The target is a putative restriction endonuclease domain-containing protein from Ignavibacteriota, and the sequence used here may be just one domain of it.

Target: MKVTYQDILALGETNRRIELFDGECIMPAMPTSQHQYIATRLAVYIFNYVEGRGLGKTFGSPVDVYVSETTVLQPDLSYLSNERLFIDDGNKLNGAPDLVIEILSQATEQRDRTFKFREYTRSGAKEYWLVSPDKKEIEVYQNSEKGFEPAALYRRSDTLNTPLFGDIQLKVGLIFE

Starting design, a 63-residue minibinder: MRRRRSRRERRRLRRFRRKALEALDRIGAEARGKGYVRLTENDPEQRPFFEALRALREVLKRA

Predicted structure:
């Protein structure tokens, strides 16, 4: 049976997180405290920069990114620019946000590097960040006519910059401490 | 134009939702040790979830 977004809505309100990968349901376990600590620090940094400058909205997890009736993804963090606020209907994002961030774990990394990578490319995300807690690194991919291409690898001692935010100057080591 | 559901349809929706959510709770306990669960109809323990989803589809289709 291919499961659809309508099927998930039919469940009503639930605390269960379900992602749809071409009609296949994946239900994650609770993330670790390390994962949540990194996510929180990164989210606060991006939120303060973005909303302090009126650049758009920052979302934590979960939020539904609706790609199709059979593909609905839930990134760890996302940023939606002012120009794309129209995709936020109050319940879900109708398309990929400008920035998608996934914090890697052993259980999720393959899907983050394959299925999600392709879907966010096709859905028009401008940047895709893969945050490795184990390596204390951030891989940045930028979308182009050829799809996501590697743009940078930031290590713990580096300062991250991106054309999405202008002069953000994120000290990468701070999100892992 | 808003369609109103009958009292019988509302009872059926509540019943099938409850069955689906109870099945998800049982399946979710399994995810704790593995980091995730991939849901499949081929697993007899997960089949009740898919049966409840089909039942929900039928009630909503008629409304």
């Amino acid at each position: 049976m291919k499961v659809t977004y309508q099927d998930i809505l039919a469940l009503g309100e639930t605390n269960r997180r379900i992602e749809l990968f071409d009609g296949e349901c994946i239900m994650p376990a609770m993330p670790t405290s390390q994962h949540q600590y990194i996510a929180t620090r990164l989210a606060v940094y991006i939120f303060n920069y973005v909303e302090g400058r009126g650049l758009g909205k920052t979302f934590g997890s979960p939020v539904d990114v609706y790609v199709s009736e059979t593909t609905v993804l839930q990134p760890d963090l996302s940023y939606l620019s002012n120009e794309r606020l129209f995709i936020d209907d109050g319940n879900k994002l109708n398309g990929a946000p400008d920035l998608v961030i996934e914090i890697l774990s052993q259980a999720t990394e393959q899907r983050d590097r394959t299925f999600k990578f392709r879907e966010y490319t096709r859905s028009g995300a401008k940047e895709y960040w893969l945050v490795s807690p184990d390596k204390k690194e951030i891989e940045v991919y930028q979308n182009s006519e050829k799809g996501f291409e590697p743009a940078a690898l930031y290590r713990r001692s580096d300062t991250l910059n991106t054309p999405l935010f202008g002069d953000i100057q994120l000290k990468v080591g701070l999100i892992f401490e | 134009m808003r369609r109103r559901r009958s009292r019988r349809e509302r009872r059926r929706l509540r019943r099938f939702r409850r069955k689906a959510l109870e099945a998800l709770d049982r399946i979710g306990a399994e995810a704790r040790g593995k980091g995730y669960v991939r849901l499949t109809e081929n697993d007899p323990e997960q089949r009740p979830f898919f049966e409840a989803l089909r039942a929900l589809r039928e009630v909503l289709k008629r409304a």

The site covers the target's N-terminal segment (Met1 to Thr4), a helix carrying Asp7, Ala10 and Leu11, a loop with Thr14, Arg16 and Ile18, and a strand from Glu24 to Pro28, with Ala107 and Arg111 nearby. The binder meets it with two helices and an intervening strand, which pairs with the target's strand. All structures and binding effects here are computed, not measured, and may be mistaken. Each candidate mutates the incumbent, the best design so far, and is compared with it.

The first candidate, A31Y + E41Q, is disfavored by the calculation. In the binder's loop, Glu41 hydrogen-bonds to the backbone of target Met1; the neutral glutamine stays against that residue but loses the bond. Binder Ala31 grazes target Met27 and Ala29, while the larger tyrosine finds no lasting partner. The starting design stays.

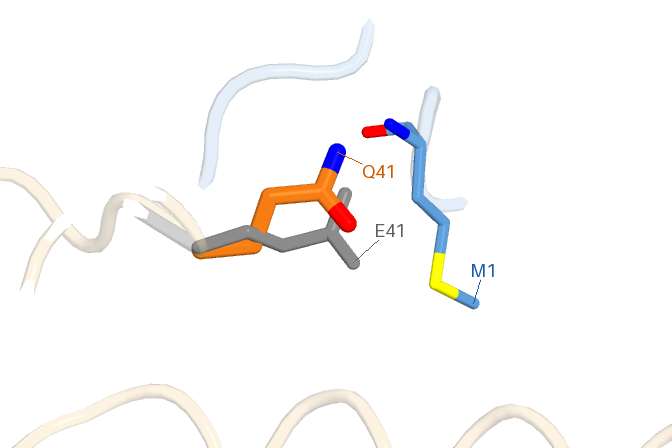
E41Q beside target Met1, with the old side chain in gray, the new one in orange and the target's residues in blue. Throughout, dashed lines are the polar contacts of just the one model drawn; the description keeps to bonds found in a majority of the models.

With V37I + L53H, predicted binding is much weaker. Ile37 keeps the binder strand's backbone bond to target Met27. On the second helix, Leu53 lies against target Met1, Val3, Asp7 and Leu11; histidine bonds to the Asp7 backbone but lets go of Met1 and Val3. Other binder contacts to both fade as well, suggesting that a polar ring suits this largely greasy patch poorly.

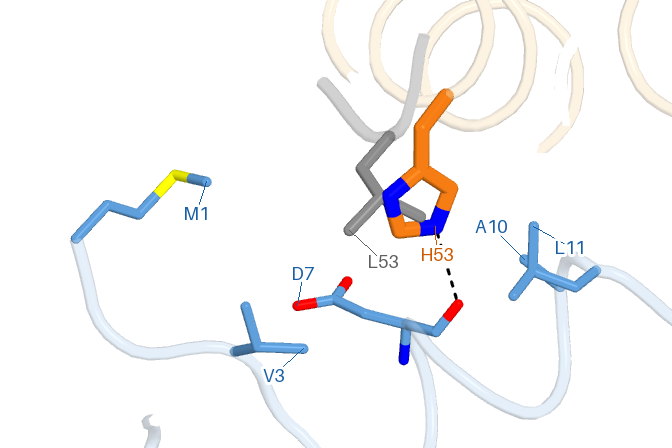
L53H with target Met1, Val3, Asp7, Ala10 and Leu11.

L24A + F50K is strongly disfavored, and the calculation cannot place the binder reliably. In the incumbent, Leu24 on the first helix rests against target Arg16, Ile18 and Met27, and Phe50 on the second covers target Met1 and Val3. Shrinking one and charging the other probably weakens the hydrophobic hold of both helices.

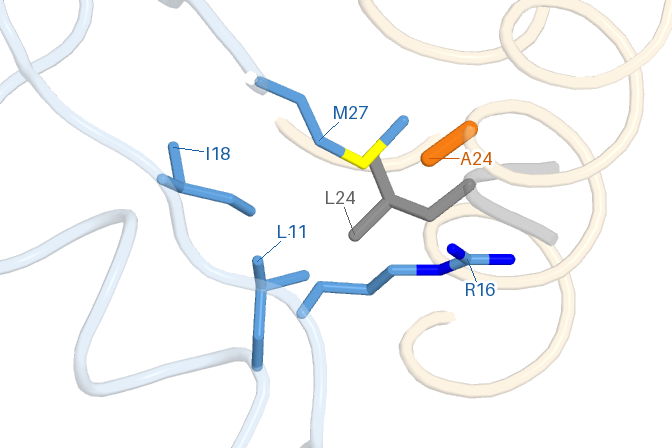
L24A with target Leu11, Arg16, Ile18 and Met27.

For F50G + R57A, predicted binding falls sharply, again without a dependable model of the complex. Binder Arg57 normally forms a salt bridge with target Asp7, bonds to the Lys2 backbone and lies along Met1. Alanine cannot supply those polar interactions, and glycine removes the ring at position 50, so the second helix is likely left with little grip.

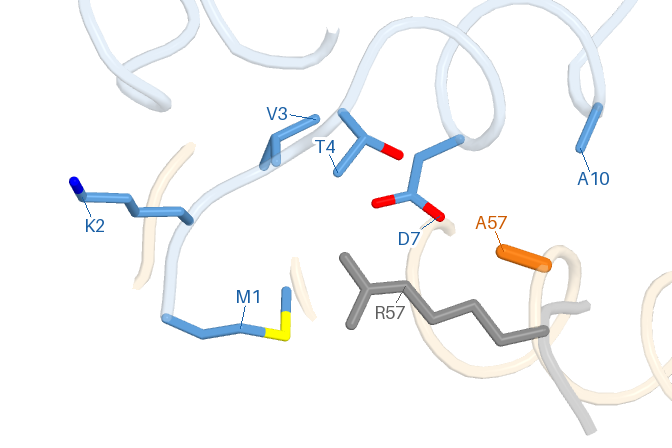
R57A with target Met1, Lys2, Val3, Thr4, Asp7 and Ala10.

L24F + I27T + R54F greatly reduces predicted binding. Locally, little looks amiss: Phe24 keeps the leucine's partners and adds target Thr14, Thr27 still touches target Met27, and Phe54 reaches target Val3 as well as Met1. However, binder Glu41, Phe50 and Leu53 all stop packing against Met1, so the added rings may come at the expense of the existing fit.

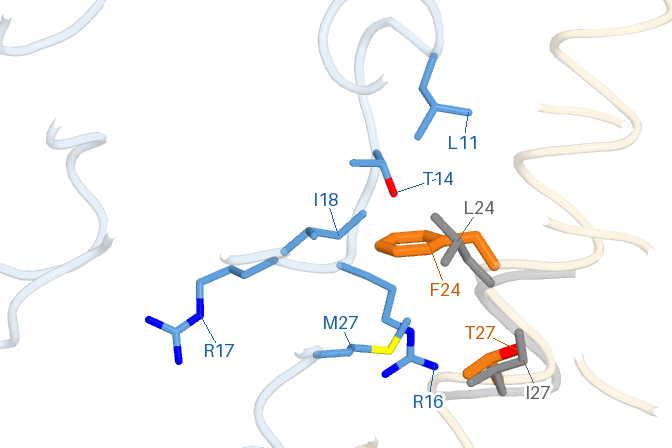
L24F and I27T with target Leu11, Thr14, Arg16, Arg17, Ile18 and Met27.

R17Q + L21N is favored by the calculation and becomes the incumbent. Both mutations sit on the first helix. Gln17 does what the arginine did, bonding to the backbone of target Ala10 and resting against Leu11. Where binder Leu21 only brushed the target, asparagine hydrogen-bonds to the Leu11 backbone and to Thr14. A short amide plausibly suits this polar rim, even though binder Phe50 loses target Val3 and binder Leu53 loses Leu11.

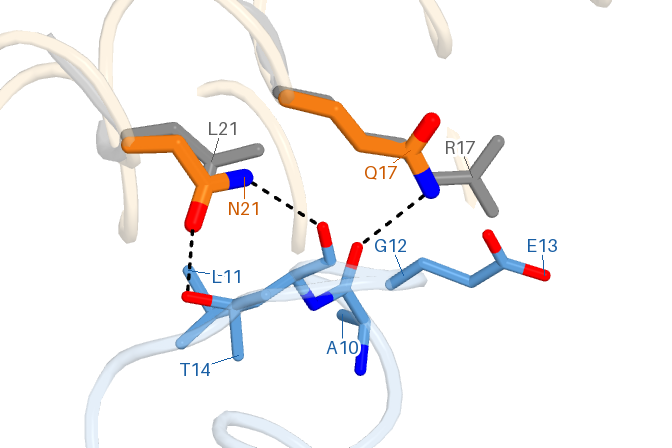
R17Q and L21N with target Ala10, Leu11, Gly12, Glu13 and Thr14.

Next, G28A + Y36A + L53V improves predicted binding, and all three mutations are carried forward. Ala28 gives the first helix a methyl group against target Arg16. On the binder strand, Ala36 trades the tyrosine's contacts with target Ile26, Ala107 and Arg111 for Pro28. Val53 keeps target Met1 and Asp7 but releases Val3, which binder Phe50 picks up again, and binder Phe49 meets target Leu11. The smaller side chains may let the binder settle better, although its Gly35 loses a backbone bond to target Ala29.

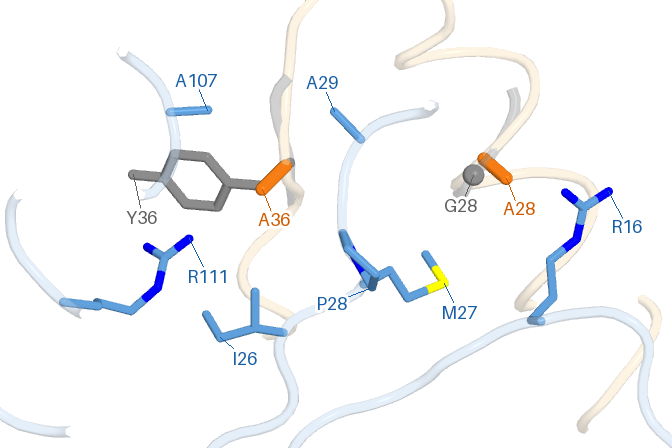
Y36A and G28A with target Arg16, Ile26, Met27, Pro28, Ala29, Ala107 and Arg111.

D25H + L56M gives weaker predicted binding. On the first helix, the salt bridge from Asp25 to target Arg16 becomes a hydrogen bond and packing contact from histidine. On the second, Met56 touches target Ala10 just as leucine did, but binder Phe49 slips off target Leu11. Either loss could contribute.

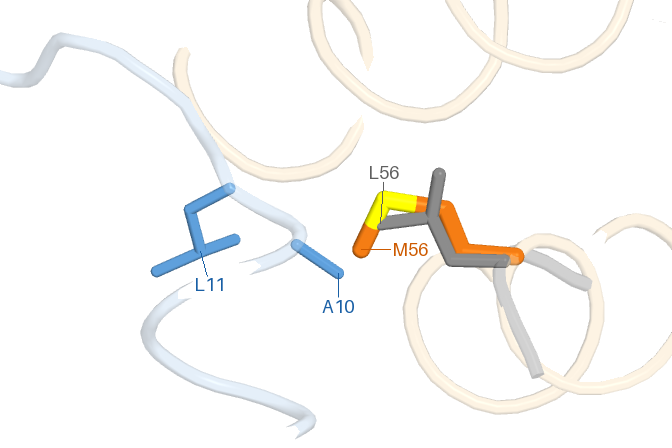
L56M with target Ala10 and Leu11.

The calculation strongly disfavors Q17I + F49V. Isoleucine cannot reproduce the side-chain bond from binder Gln17 to the target Ala10 backbone, and both new residues only skim target Leu11, where their predecessors sat firmly. Binder Asn21 also loses its bond to target Thr14. New contacts from binder Leu39 and Leu56 apparently do not compensate.

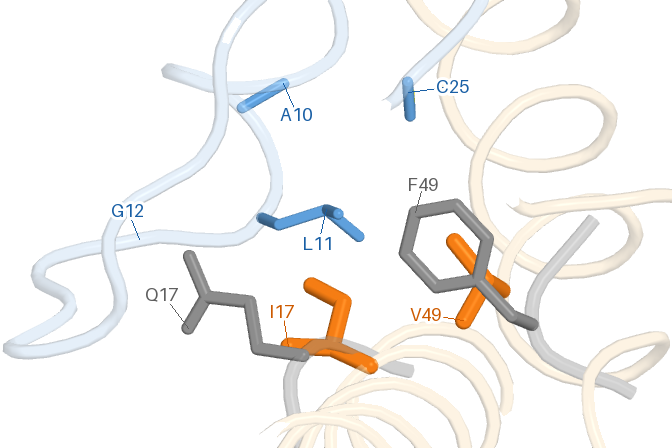
Q17I and F49V with target Ala10, Leu11, Gly12 and Cys25.

With D25W + A36W + V37S, predicted binding is greatly reduced. Trp25 gives up the salt bridge and hardly reaches target Arg16. Trp36 moves from target Pro28 to Ile26 and Ala107, while Ser37 preserves the backbone pairing with target Met27 and also lies against it. Binder Arg38 now comes close to target Arg111, and repulsion between them may add to the cost.

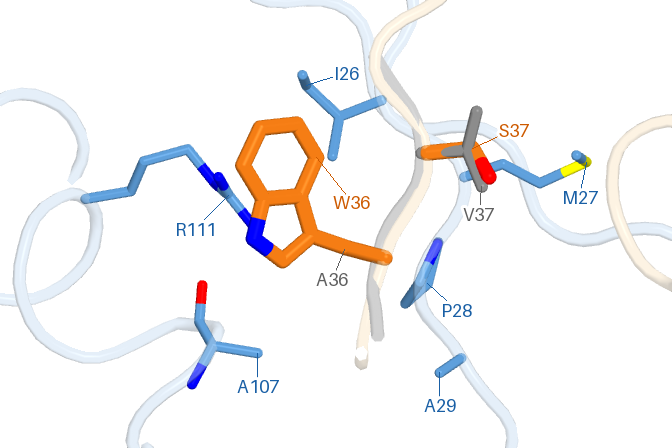
A36W and V37S with target Ile26, Met27, Pro28, Ala29, Ala107 and Arg111.

L56P + R57E is heavily disfavored, leaving the binder's placement uncertain. Proline replaces a leucine that touched target Ala10 and is likely to distort the second helix. Glutamate puts a negative charge where arginine paired with target Asp7, which would be expected to turn attraction into repulsion.

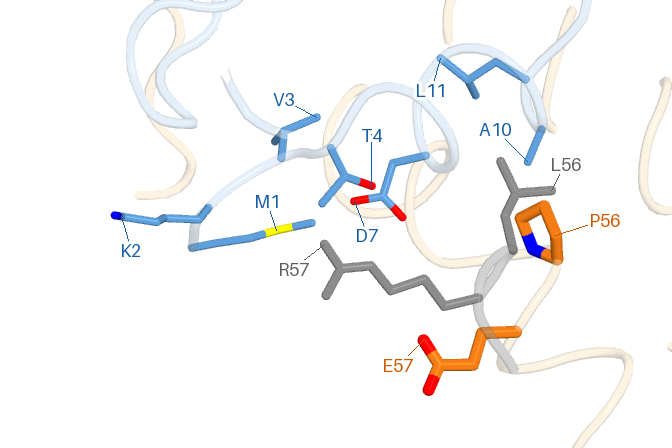
R57E and L56P with target Met1, Lys2, Val3, Thr4, Asp7, Ala10 and Leu11.

V37F + F50Y reduces predicted binding. Phe37 keeps the backbone bond to target Met27 and adds packing against it, and Tyr50 still covers target Met1 and Val3. Binder Leu39 also gains Met27, but binder Ile27 loses it and Glu41 stops packing against Met1. The extra bulk may simply reshuffle contacts; they offer no clear reason for the decline.

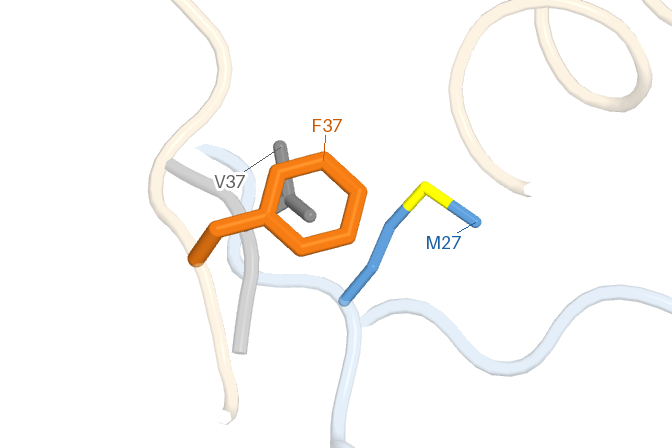
V37F beside target Met27.

For E41M + R54M, predicted binding is essentially unchanged, and the incumbent stays. Both methionines lie against target Met1, as the charged residues did. The hydrogen bond from binder Glu41 to the Met1 backbone disappears, so it seems dispensable, at least in this pairing.

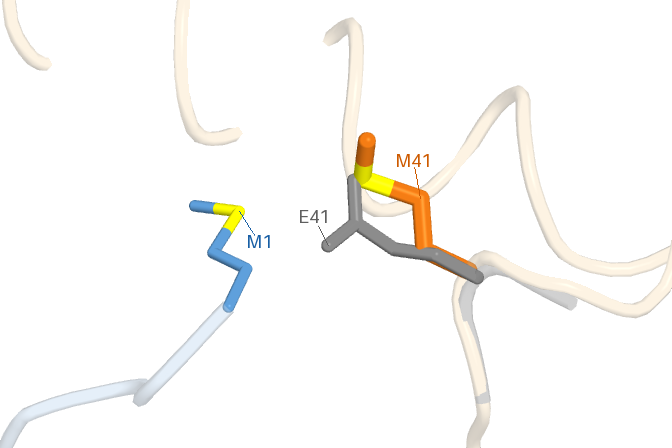
E41M beside target Met1.

L24R + L56F makes predicted binding far weaker. Binder Arg24 touches target Thr14 and Met27 but leaves Arg16 and Ile18, perhaps because a positive charge is unwelcome beside the target's arginine. Phe56 adds target Leu11 to its Ala10 contact. The polar rim also rearranges: binder Gln17 switches its bond from the Ala10 backbone to that of Leu11, and binder Asn21 loses its own bond there.

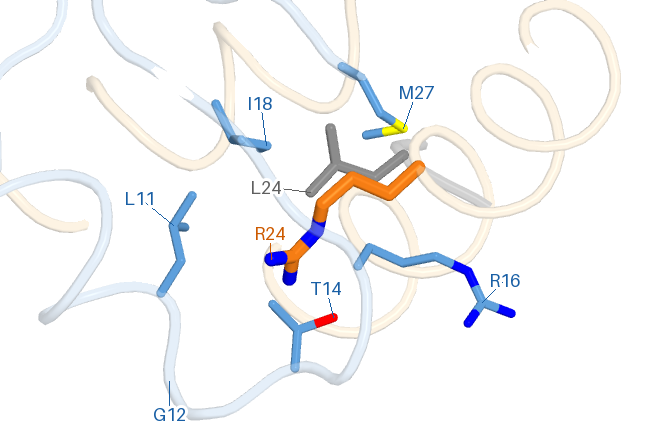
L24R with target Leu11, Gly12, Thr14, Arg16, Ile18 and Met27.

F49M + R57L is strongly disfavored and yields no trustworthy bound arrangement. Methionine replaces the ring that met target Leu11, and leucine can neither pair with target Asp7 nor bond to the Lys2 backbone. As with alanine and glutamate, removing binder Arg57 coincides with an uncertain complex, though each time a second mutation is present.

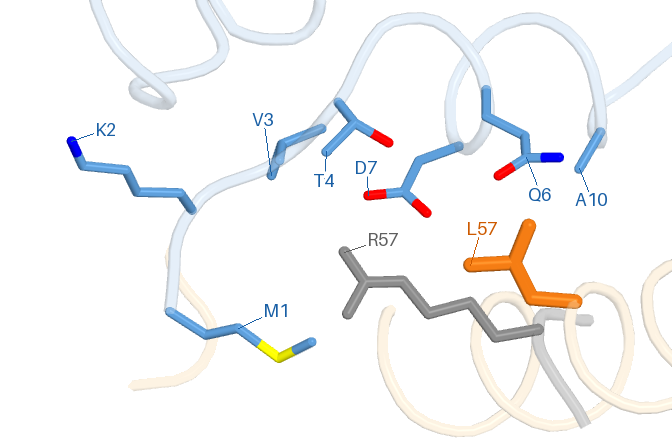
R57L with target Met1, Lys2, Val3, Thr4, Gln6, Asp7 and Ala10.

With L24V + F50L, predicted binding drops steeply. Both positions stay hydrophobic but reach less far: Val24 retains only target Arg16, losing Ile18 and Met27, and Leu50 keeps target Met1 without Val3. Binder Asn21, Ala28 and Ala36 also shed contacts. Side-chain size and shape seem to matter here as well as greasiness.

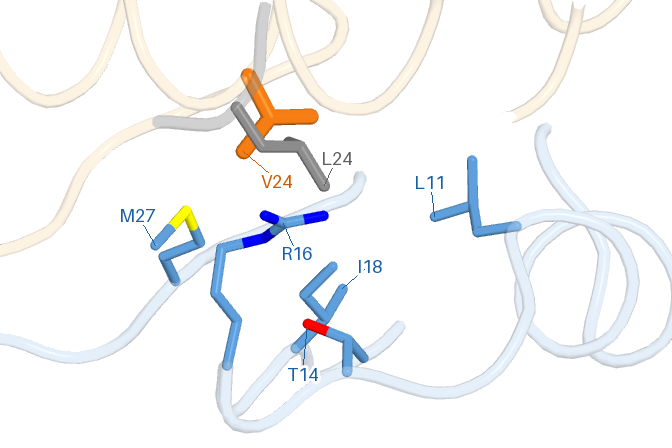
L24V with target Leu11, Thr14, Arg16, Ile18 and Met27.

Q46H + A55G gives stronger predicted binding and takes over as the incumbent. Neither of these second-helix positions holds a lasting contact with the target, before or after. Elsewhere, binder Gly35 regains its backbone bond to target Ala29 and binder Leu56 reaches target Leu11, while binder Ala36 leaves target Pro28. An indirect shift in fit is possible, but the contacts do not show how it would arise.

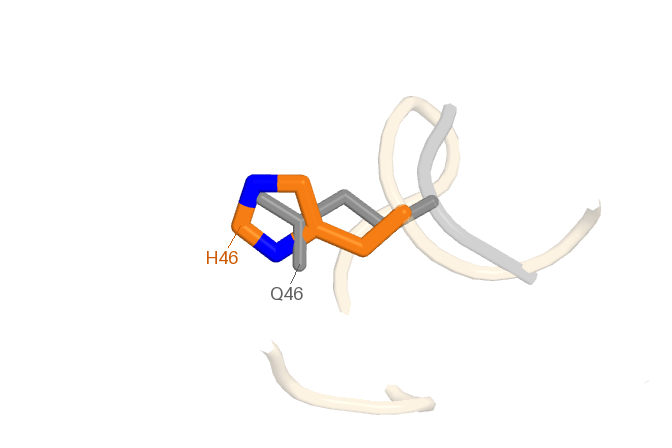
Q46H, with no target residue near enough to be drawn.

N21K + D25Y leaves predicted binding about level, so neither mutation is kept. Lys21 exchanges the asparagine's bonds to target Leu11 and Thr14 for one to the Glu13 backbone. Tyr25 only grazes target Arg16, and binder Leu24 loses that residue too. The Asp25 salt bridge therefore appears not to be essential, although the lysine might be offsetting its loss.

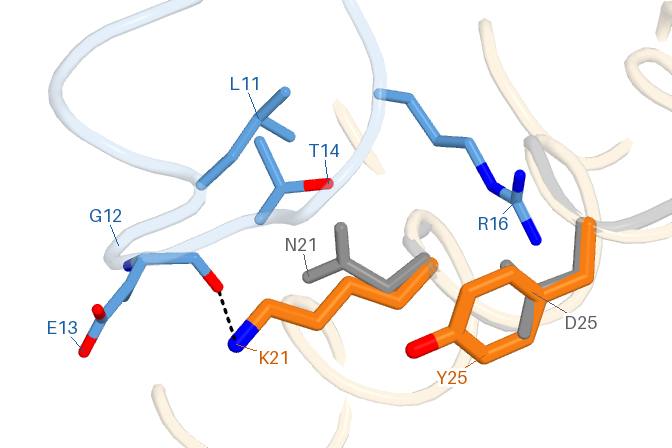
N21K and D25Y with target Leu11, Gly12, Glu13, Thr14 and Arg16.

A20D + D25N + R38S is strongly disfavored by the calculation. The binder's salt bridges become neutral hydrogen bonds, from Asn25 to target Arg16 and from Ser38 to target Glu24, and the short serine no longer covers target Ile26. Asp20 on the first helix presses a charge against hydrophobic target Leu11, and binder Asn21 loses its bond to that residue's backbone. Any of these could share in the decline.

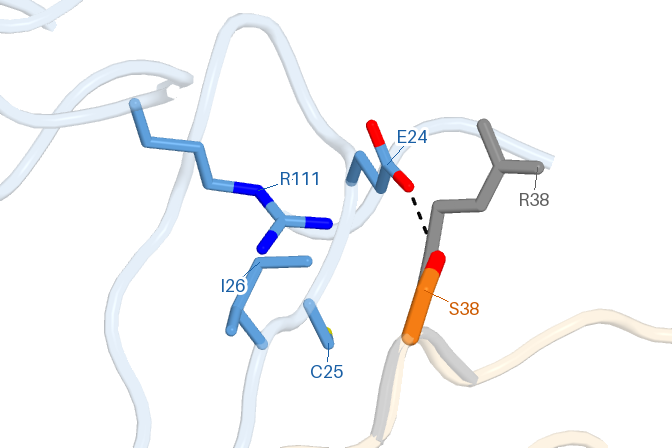
R38S with target Glu24, Cys25, Ile26 and Arg111.

The best design overall carries R17Q + L21N + G28A + Y36A + Q46H + L53V + A55G. Its modelled interface is confident, and its predicted binding is much stronger than that of the starting design.

Final design: MRRRRSRRERRRLRRFQRKANEALDRIAAEARGKGAVRLTENDPEHRPFFEAVRGLREVLKRA

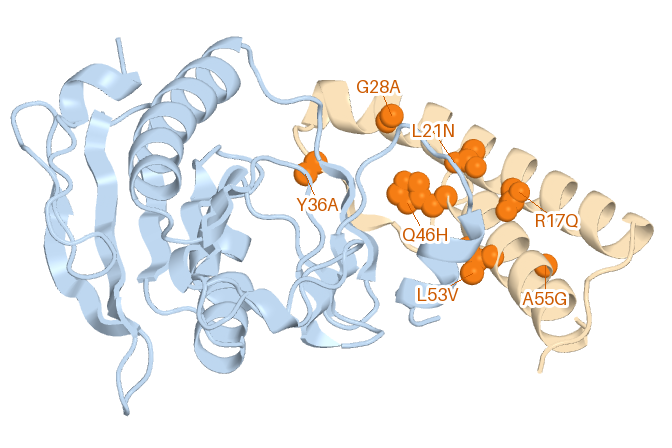
The final complex, with the target in pale blue, the binder in pale orange and the side chains that differ from the start as orange spheres.

Because every candidate combines mutations, preferences at single positions remain inferences. The predictions favor a binder strand that pairs through the backbones of Val37 and Leu39 with target Met27 and Cys25, with binder Arg38 reaching target Glu24 and Ile26. A small residue at position 36 is sufficient.

On the first helix, they favor a medium-sized hydrophobe, Leu24, against target Arg16, Ile18 and Met27, flanked by binder Ile27 and Ala28. Hydrogen-bonding side chains such as Gln17 and Asn21 suit the rim from target Ala10 to Thr14. Binder Asp25 complements target Arg16 but looks replaceable in some combinations.

On the second helix, they favor Phe50 and a compact Val53 around target Met1, Phe49 and Leu56 against target Leu11, and the long, positive Arg57 for target Asp7 and the Lys2 backbone. Binder positions 41 and 54 tolerate a pair of methionines.

The calculations argue against removing Arg57, shrinking or charging positions 24 and 50, putting a polar ring at 53 or a proline in the helix, and adding bulk merely to touch more of the target.